User: The target is an HTH-type transcriptional regulator from Bacteriovoracales, possibly just one domain of it.

Target sequence: MSGKQEYLNTINNLGTFIQYWGFKSVHGKIWGFIYLSEEPVSTPQIVEFLGVSKGLVSVAINELLEYKLIVQLDKAKYGALTYVAASAPASTVREVLKNREIQILKNTESSLKALSKLNAQSCRDLNLSKEKAQELLGLTSSHRNLLSMVVKKNVNSVSDWRKLLERGLKFLKLGN

Starting minibinder: DIDDDLKRFARAVKKNPELAKIGKRFVRKLEALVALTVDPDDPEAPELFDLIEEALEILERFAR

Reply: Every structure and binding outcome here comes from computation rather than experiment.

User: Is the binder variant A12N, K14V, L51Y predicted to bind more tightly than the starting design?

Reply: No, about as tightly. In the binder's first helix, N12 adds a hydrogen bond to the backbone of target G138, while V14 loses lysine's bonds to the backbone of target F171 and L174. In the third helix, Y51 covers target L165, E166 and L169 as leucine does. Gains and losses may cancel, and the starting sequence remains the working design.

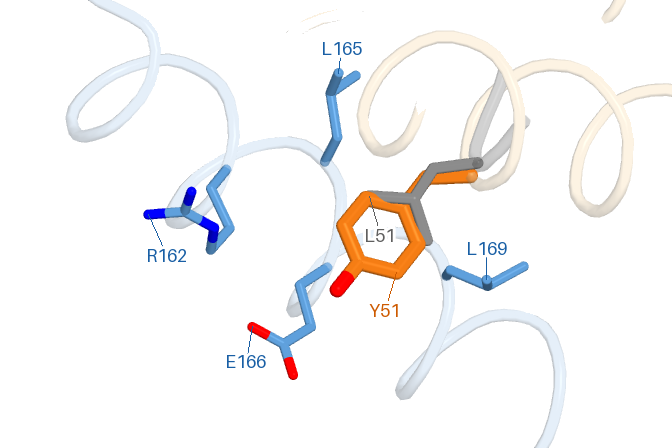
L51Y beside target R162, L165, E166 and L169, with the old side chain gray, the new one orange and target residues blue. In every panel, a dashed line is a polar contact in that particular model; the text follows the consensus of the predictions, so the two can differ.

User: Is the predicted effect of K7E, R8I and L48F on affinity positive, negative or null?

Reply: Negative, so they are dropped. Binder E7 still meets target F171, but I8 only grazes target S142, which arginine rests against. F48, in the third helix, keeps leucine's target neighbors V158, W161, R162 and L165, yet binder L6, I22 and F26 each lose some contact. The larger ring may shift the fit, though its effect isn't isolated.

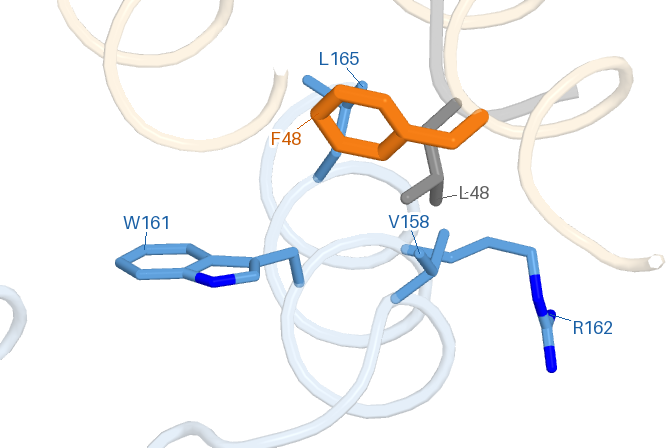
L48F with target V158, W161, R162 and L165.

User: Which label fits the prediction for D5Y, V34M and V38Q: beneficial, detrimental or neutral?

Reply: Strongly detrimental, with no reliable binding arrangement. In the working design, binder D5 hydrogen-bonds to target N145, while V34 in the second helix and V38 in the following loop lie against target W161. All the replacements are larger, so crowding is plausible, but there are no trustworthy new contacts to check. The variant is discarded.

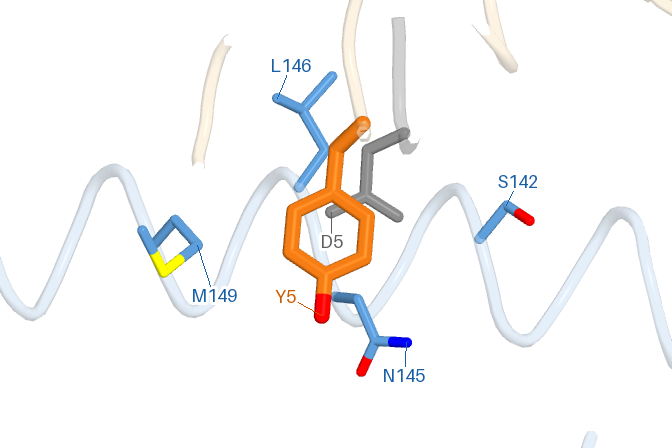
D5Y with target S142, N145, L146 and M149.

User: Do L6F, F9P and E54M leave predicted binding unchanged?

Reply: Yes, essentially, and the working design stays. Binder F6 occupies leucine's site among target L146, L164, R167, G168 and F171. P9 keeps touching target L139 and adds S142, although proline usually strains a helix. M54 gives up the salt bridge to target K173 but stays against L169, suggesting that this charge pair is dispensable.

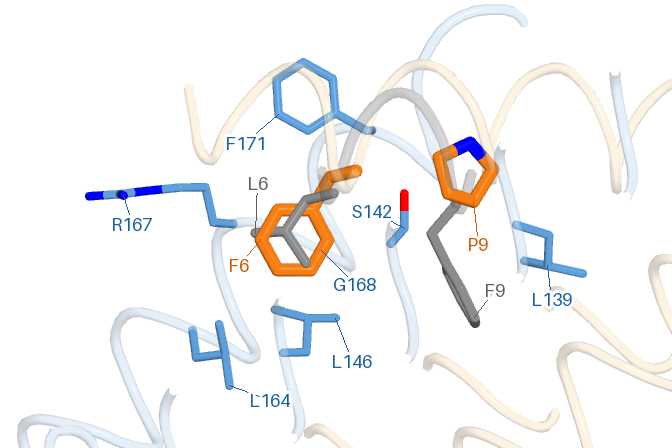
L6F and F9P with target L139, S142, L146, L164, R167, G168 and F171.

User: Do A32L and E54Q improve the modelled fit to the target?

Reply: No, predicted binding is about the same, so neither is kept. In the binder's second helix, L32 reaches target F17 as well as W21, while Q54 trades the salt bridge with target K173 for a hydrogen bond. Again, position 54 seems to manage without a charge.

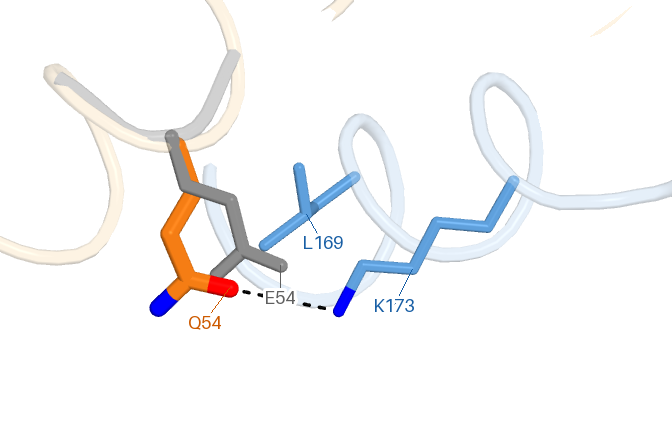
E54Q with target L169 and K173.

User: Is the K15N, A55G, I58L variant expected to bind more tightly than the working design?

Reply: No, about equally, and it is set aside. Binder N15 loses lysine's salt bridges to target E131 and E135. In the third helix, G55 only brushes target L169, which alanine rests against, and L58 meets target K173 as isoleucine does. The lost contacts don't explain why the prediction holds steady.

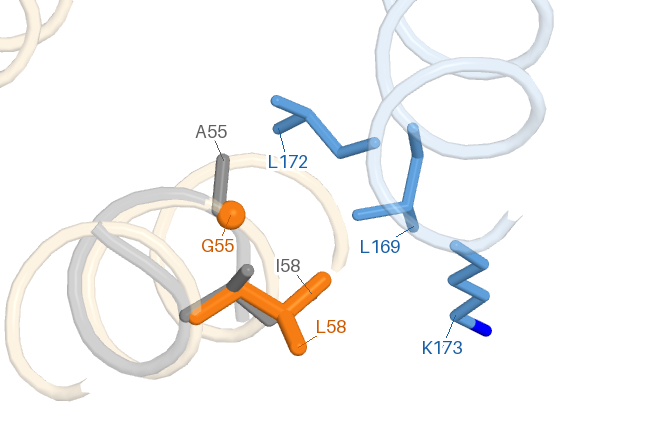
I58L and A55G with target L169, L172 and K173.

User: Is the computed effect of A12L, K29I and A32M on affinity positive, negative or null?

Reply: Positive, and all three enter the working design. Binder A12 touches only target L139, whereas L12 extends to E135 and G138. In the second helix, I29 abandons lysine's salt bridge with target E101 and sits against W21 and H143. M32 keeps alanine's contact with target W21. Broader nonpolar contact probably outweighs the lost charge pair, but no single mutation can take the credit.

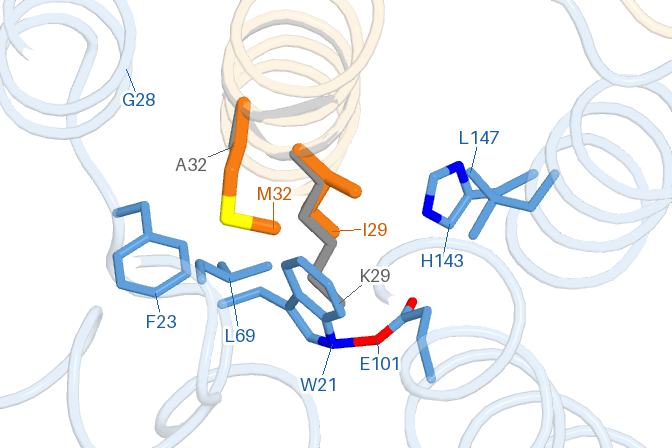
K29I and A32M, with the old binder laid onto the new pose, beside target W21, F23, G28, L69, E101, H143 and L147.

User: Are L12H, K15E and F26T predicted to be beneficial, detrimental or neutral?

Reply: Detrimental, so they are rejected. Binder H12 loses leucine's contact with target E135. E15 forfeits the salt bridges to target E131 and E135, and like charges may repel there. In the second helix, T26 hydrogen-bonds to target H143 but lacks phenylalanine's reach to L139. Both reduced nonpolar coverage and the charge reversal could contribute.

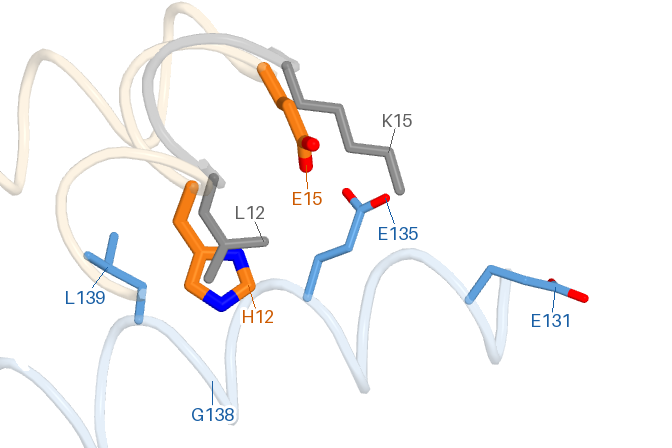
L12H and K15E with target E131, E135, G138 and L139.

User: Is binding expected to stay unchanged with K14H and V34A?

Reply: Yes, roughly, and neither is adopted. Binder K14 hydrogen-bonds to the backbone of target F171, L172 and L174, whereas H14 bonds to that of G175. A34 still touches target W161, so a smaller side chain appears sufficient there.

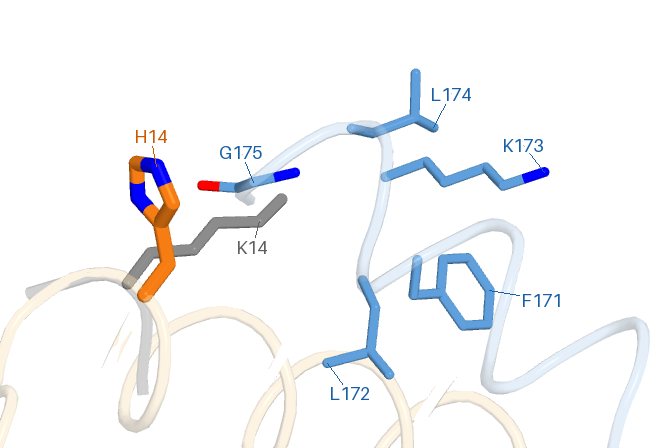
K14H with target F171, L172, K173, L174 and G175.

User: Do R25F, D39M and L48M improve complementarity in the model?

Reply: No, predicted binding worsens sharply, and the binder has no dependable placement. Beforehand, binder R25 only skims target Y20, W21 and G22, loop residue D39 has no lasting contact, and L48 nestles among target V158, W161, R162 and L165. Losing that leucine's shape may matter, but so may replacing charged residues with greasy ones. None is retained.

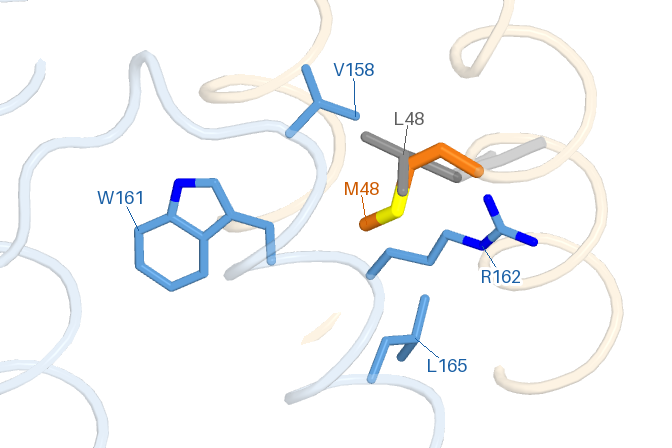
L48M with target V158, W161, R162 and L165.

User: Does the D3Q, D5S, K15H variant have a tighter predicted grip than the working design?

Reply: No, a weaker one, so it is dropped. Binder Q3 stays against target F171 but loses the salt bridge to R167. S5 preserves the hydrogen bond to target N145 but not the one to S142. H15 loses the pairing with target E131 and E135. Since the earlier K15N variant holds steady without that pairing, the aspartate replacements are reasonable suspects.

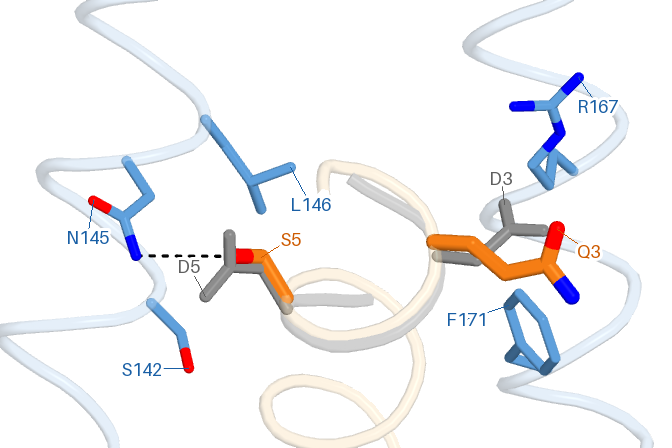
D5S and D3Q with target S142, N145, L146, R167 and F171.

User: Would L30Y and A35S have a positive, negative or null effect on predicted affinity?

Reply: Negative, and the working design stands. In the second helix, binder L30 touches target L146 and W161. Y30 leaves L146, meets L164 and L165, and hydrogen-bonds to the W161 backbone. Position 35 makes no lasting target contact either way. Tyrosine's bulk may disturb the fit, as binder E44 loses its salt bridge to target R162.

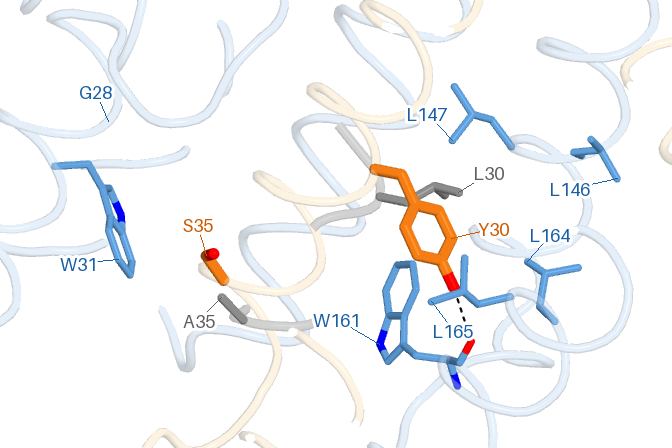
L30Y and A35S with target G28, W31, L146, L147, W161, L164 and L165.

User: How does the prediction class L12Y with L48E: beneficial, detrimental or neutral?

Reply: Severely detrimental, leaving no credible complex, so both are discarded. Binder L12 normally lies along target E135, G138 and L139, where tyrosine may be too large. E48 would put a charge against target V158, W161 and L165, which is probably costly even with R162 nearby. Either mutation could be responsible.

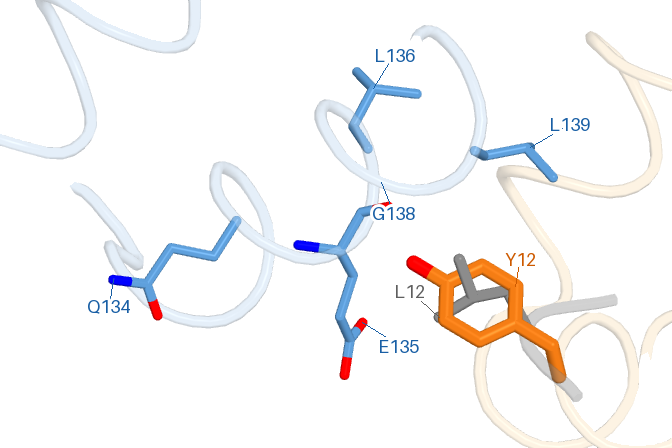
L12Y, with the variant laid onto the earlier design's pose, beside target Q134, E135, L136, G138 and L139.

User: Do I2M and M32Q leave computed binding where it is?

Reply: Yes, more or less, so nothing carries forward. Near the binder's N-terminus, M2 keeps target M149 and exchanges L146 for L164 and R167. Binder Q32 retains target W21 and adds Y20. A polar residue serving about as well hints that M32 is not the main source of the earlier gain.

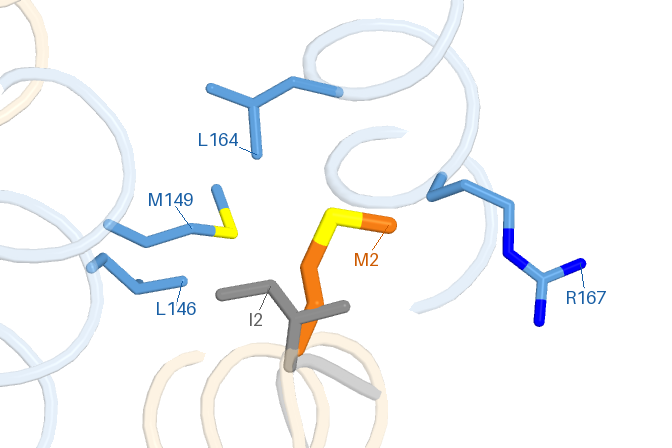
I2M with target L146, M149, L164 and R167.

User: Are L6E, E47L and F49L expected to improve the interface?

Reply: No, predicted binding worsens, and they are rejected. Binder E6 gains a salt bridge to target R167 but places a charge beside nonpolar L146 and F171, a site where leucine and phenylalanine both seem comfortable. L47 escapes the like charge of target E166 but loses its salt bridge to R162. Binder position 49 has no stable target contact before or after, so any effect there is probably indirect.

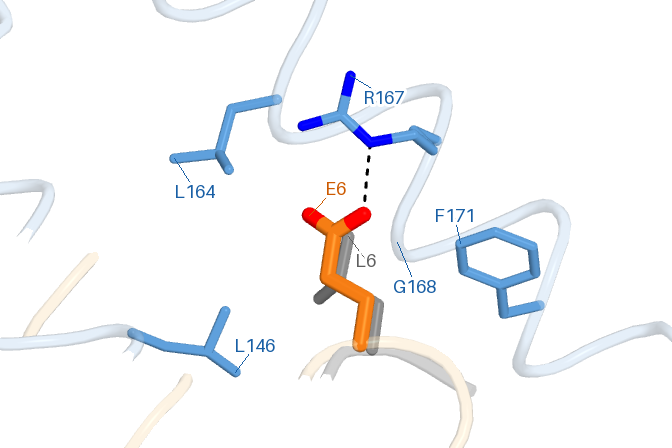
L6E with target L146, L164, R167, G168 and F171.

User: Is the D3F, L48W variant modelled as binding more tightly than the working design?

Reply: No, far less tightly, and without a trustworthy pose, so it is dropped. Binder F3 cannot form aspartate's salt bridge to target R167. W48 may overfill leucine's site between target V158, W161, R162 and L165. Every variant replacing L48 fares worse, although each also carries other mutations.

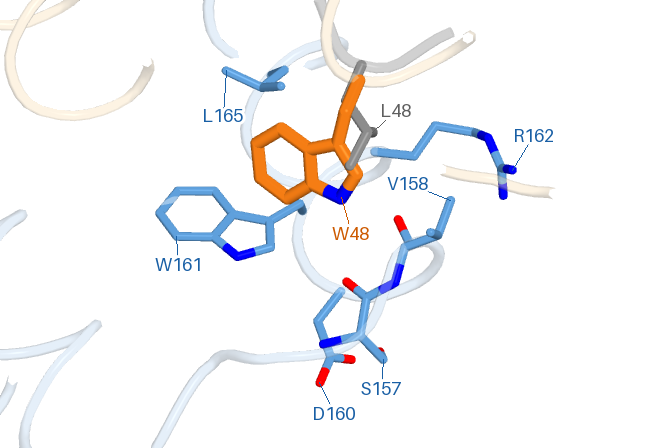
L48W, with the variant laid onto the earlier design's pose, beside target S157, V158, D160, W161, R162 and L165.

User: Is the predicted effect of E18I and L19F positive, negative or null?

Reply: Positive, and both join the working design. They lie early in the binder's second helix, where position 18 makes no lasting target contact as either residue. F19 meets target L136 and L139 just as leucine does, while binder F9 gains contact with target S142, H143 and L146. The larger ring may help seat F9, but an indirect contribution from I18 remains possible.

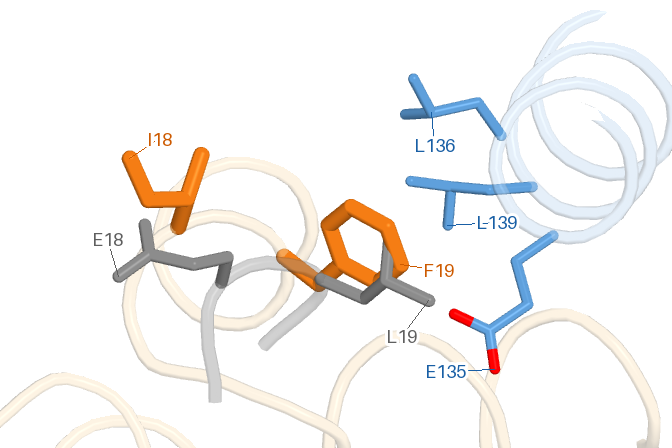
L19F and E18I with target E135, L136 and L139.

User: Which design is best overall, and what does this target want from a binder?

Reply: The best carries A12L, E18I, L19F, K29I and A32M. It is predicted to bind far better than the start, with a confidently modelled interface.

Final sequence: DIDDDLKRFARLVKKNPIFAKIGKRFVRILEMLVALTVDPDDPEAPELFDLIEEALEILERFAR

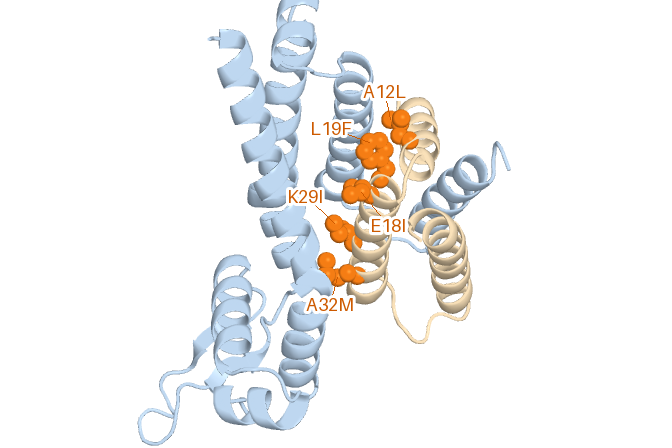
The whole final complex, with the target pale blue, the binder pale orange and side chains that differ from the start as orange spheres.

The predictions favor broad nonpolar contact from side chains of the right size. Binder L12 and F19, along with F9, cover the patch around target L139, and F26 lies against target H143, L146 and L147. Binder I29 and L33 meet target L97, while L30, L33 and V34 gather at target W161. Leucine is favored at binder position 48, beside target V158, W161 and L165, and leucine or phenylalanine at position 6, beside target L146 and F171.

Among polar contacts, the predictions favor keeping binder D3 with target R167, D5 with target N145, and E44 and E47 with target R162. Binder positions 2, 14, 32 and 54 look more forgiving. They disfavor acids at binder positions 6, 15 and 48, aromatic rings at 3, 5, 12, 30 and 48, and shrinking F26, even when a new hydrogen bond or salt bridge appears. Because every variant combines mutations, these preferences are inferences.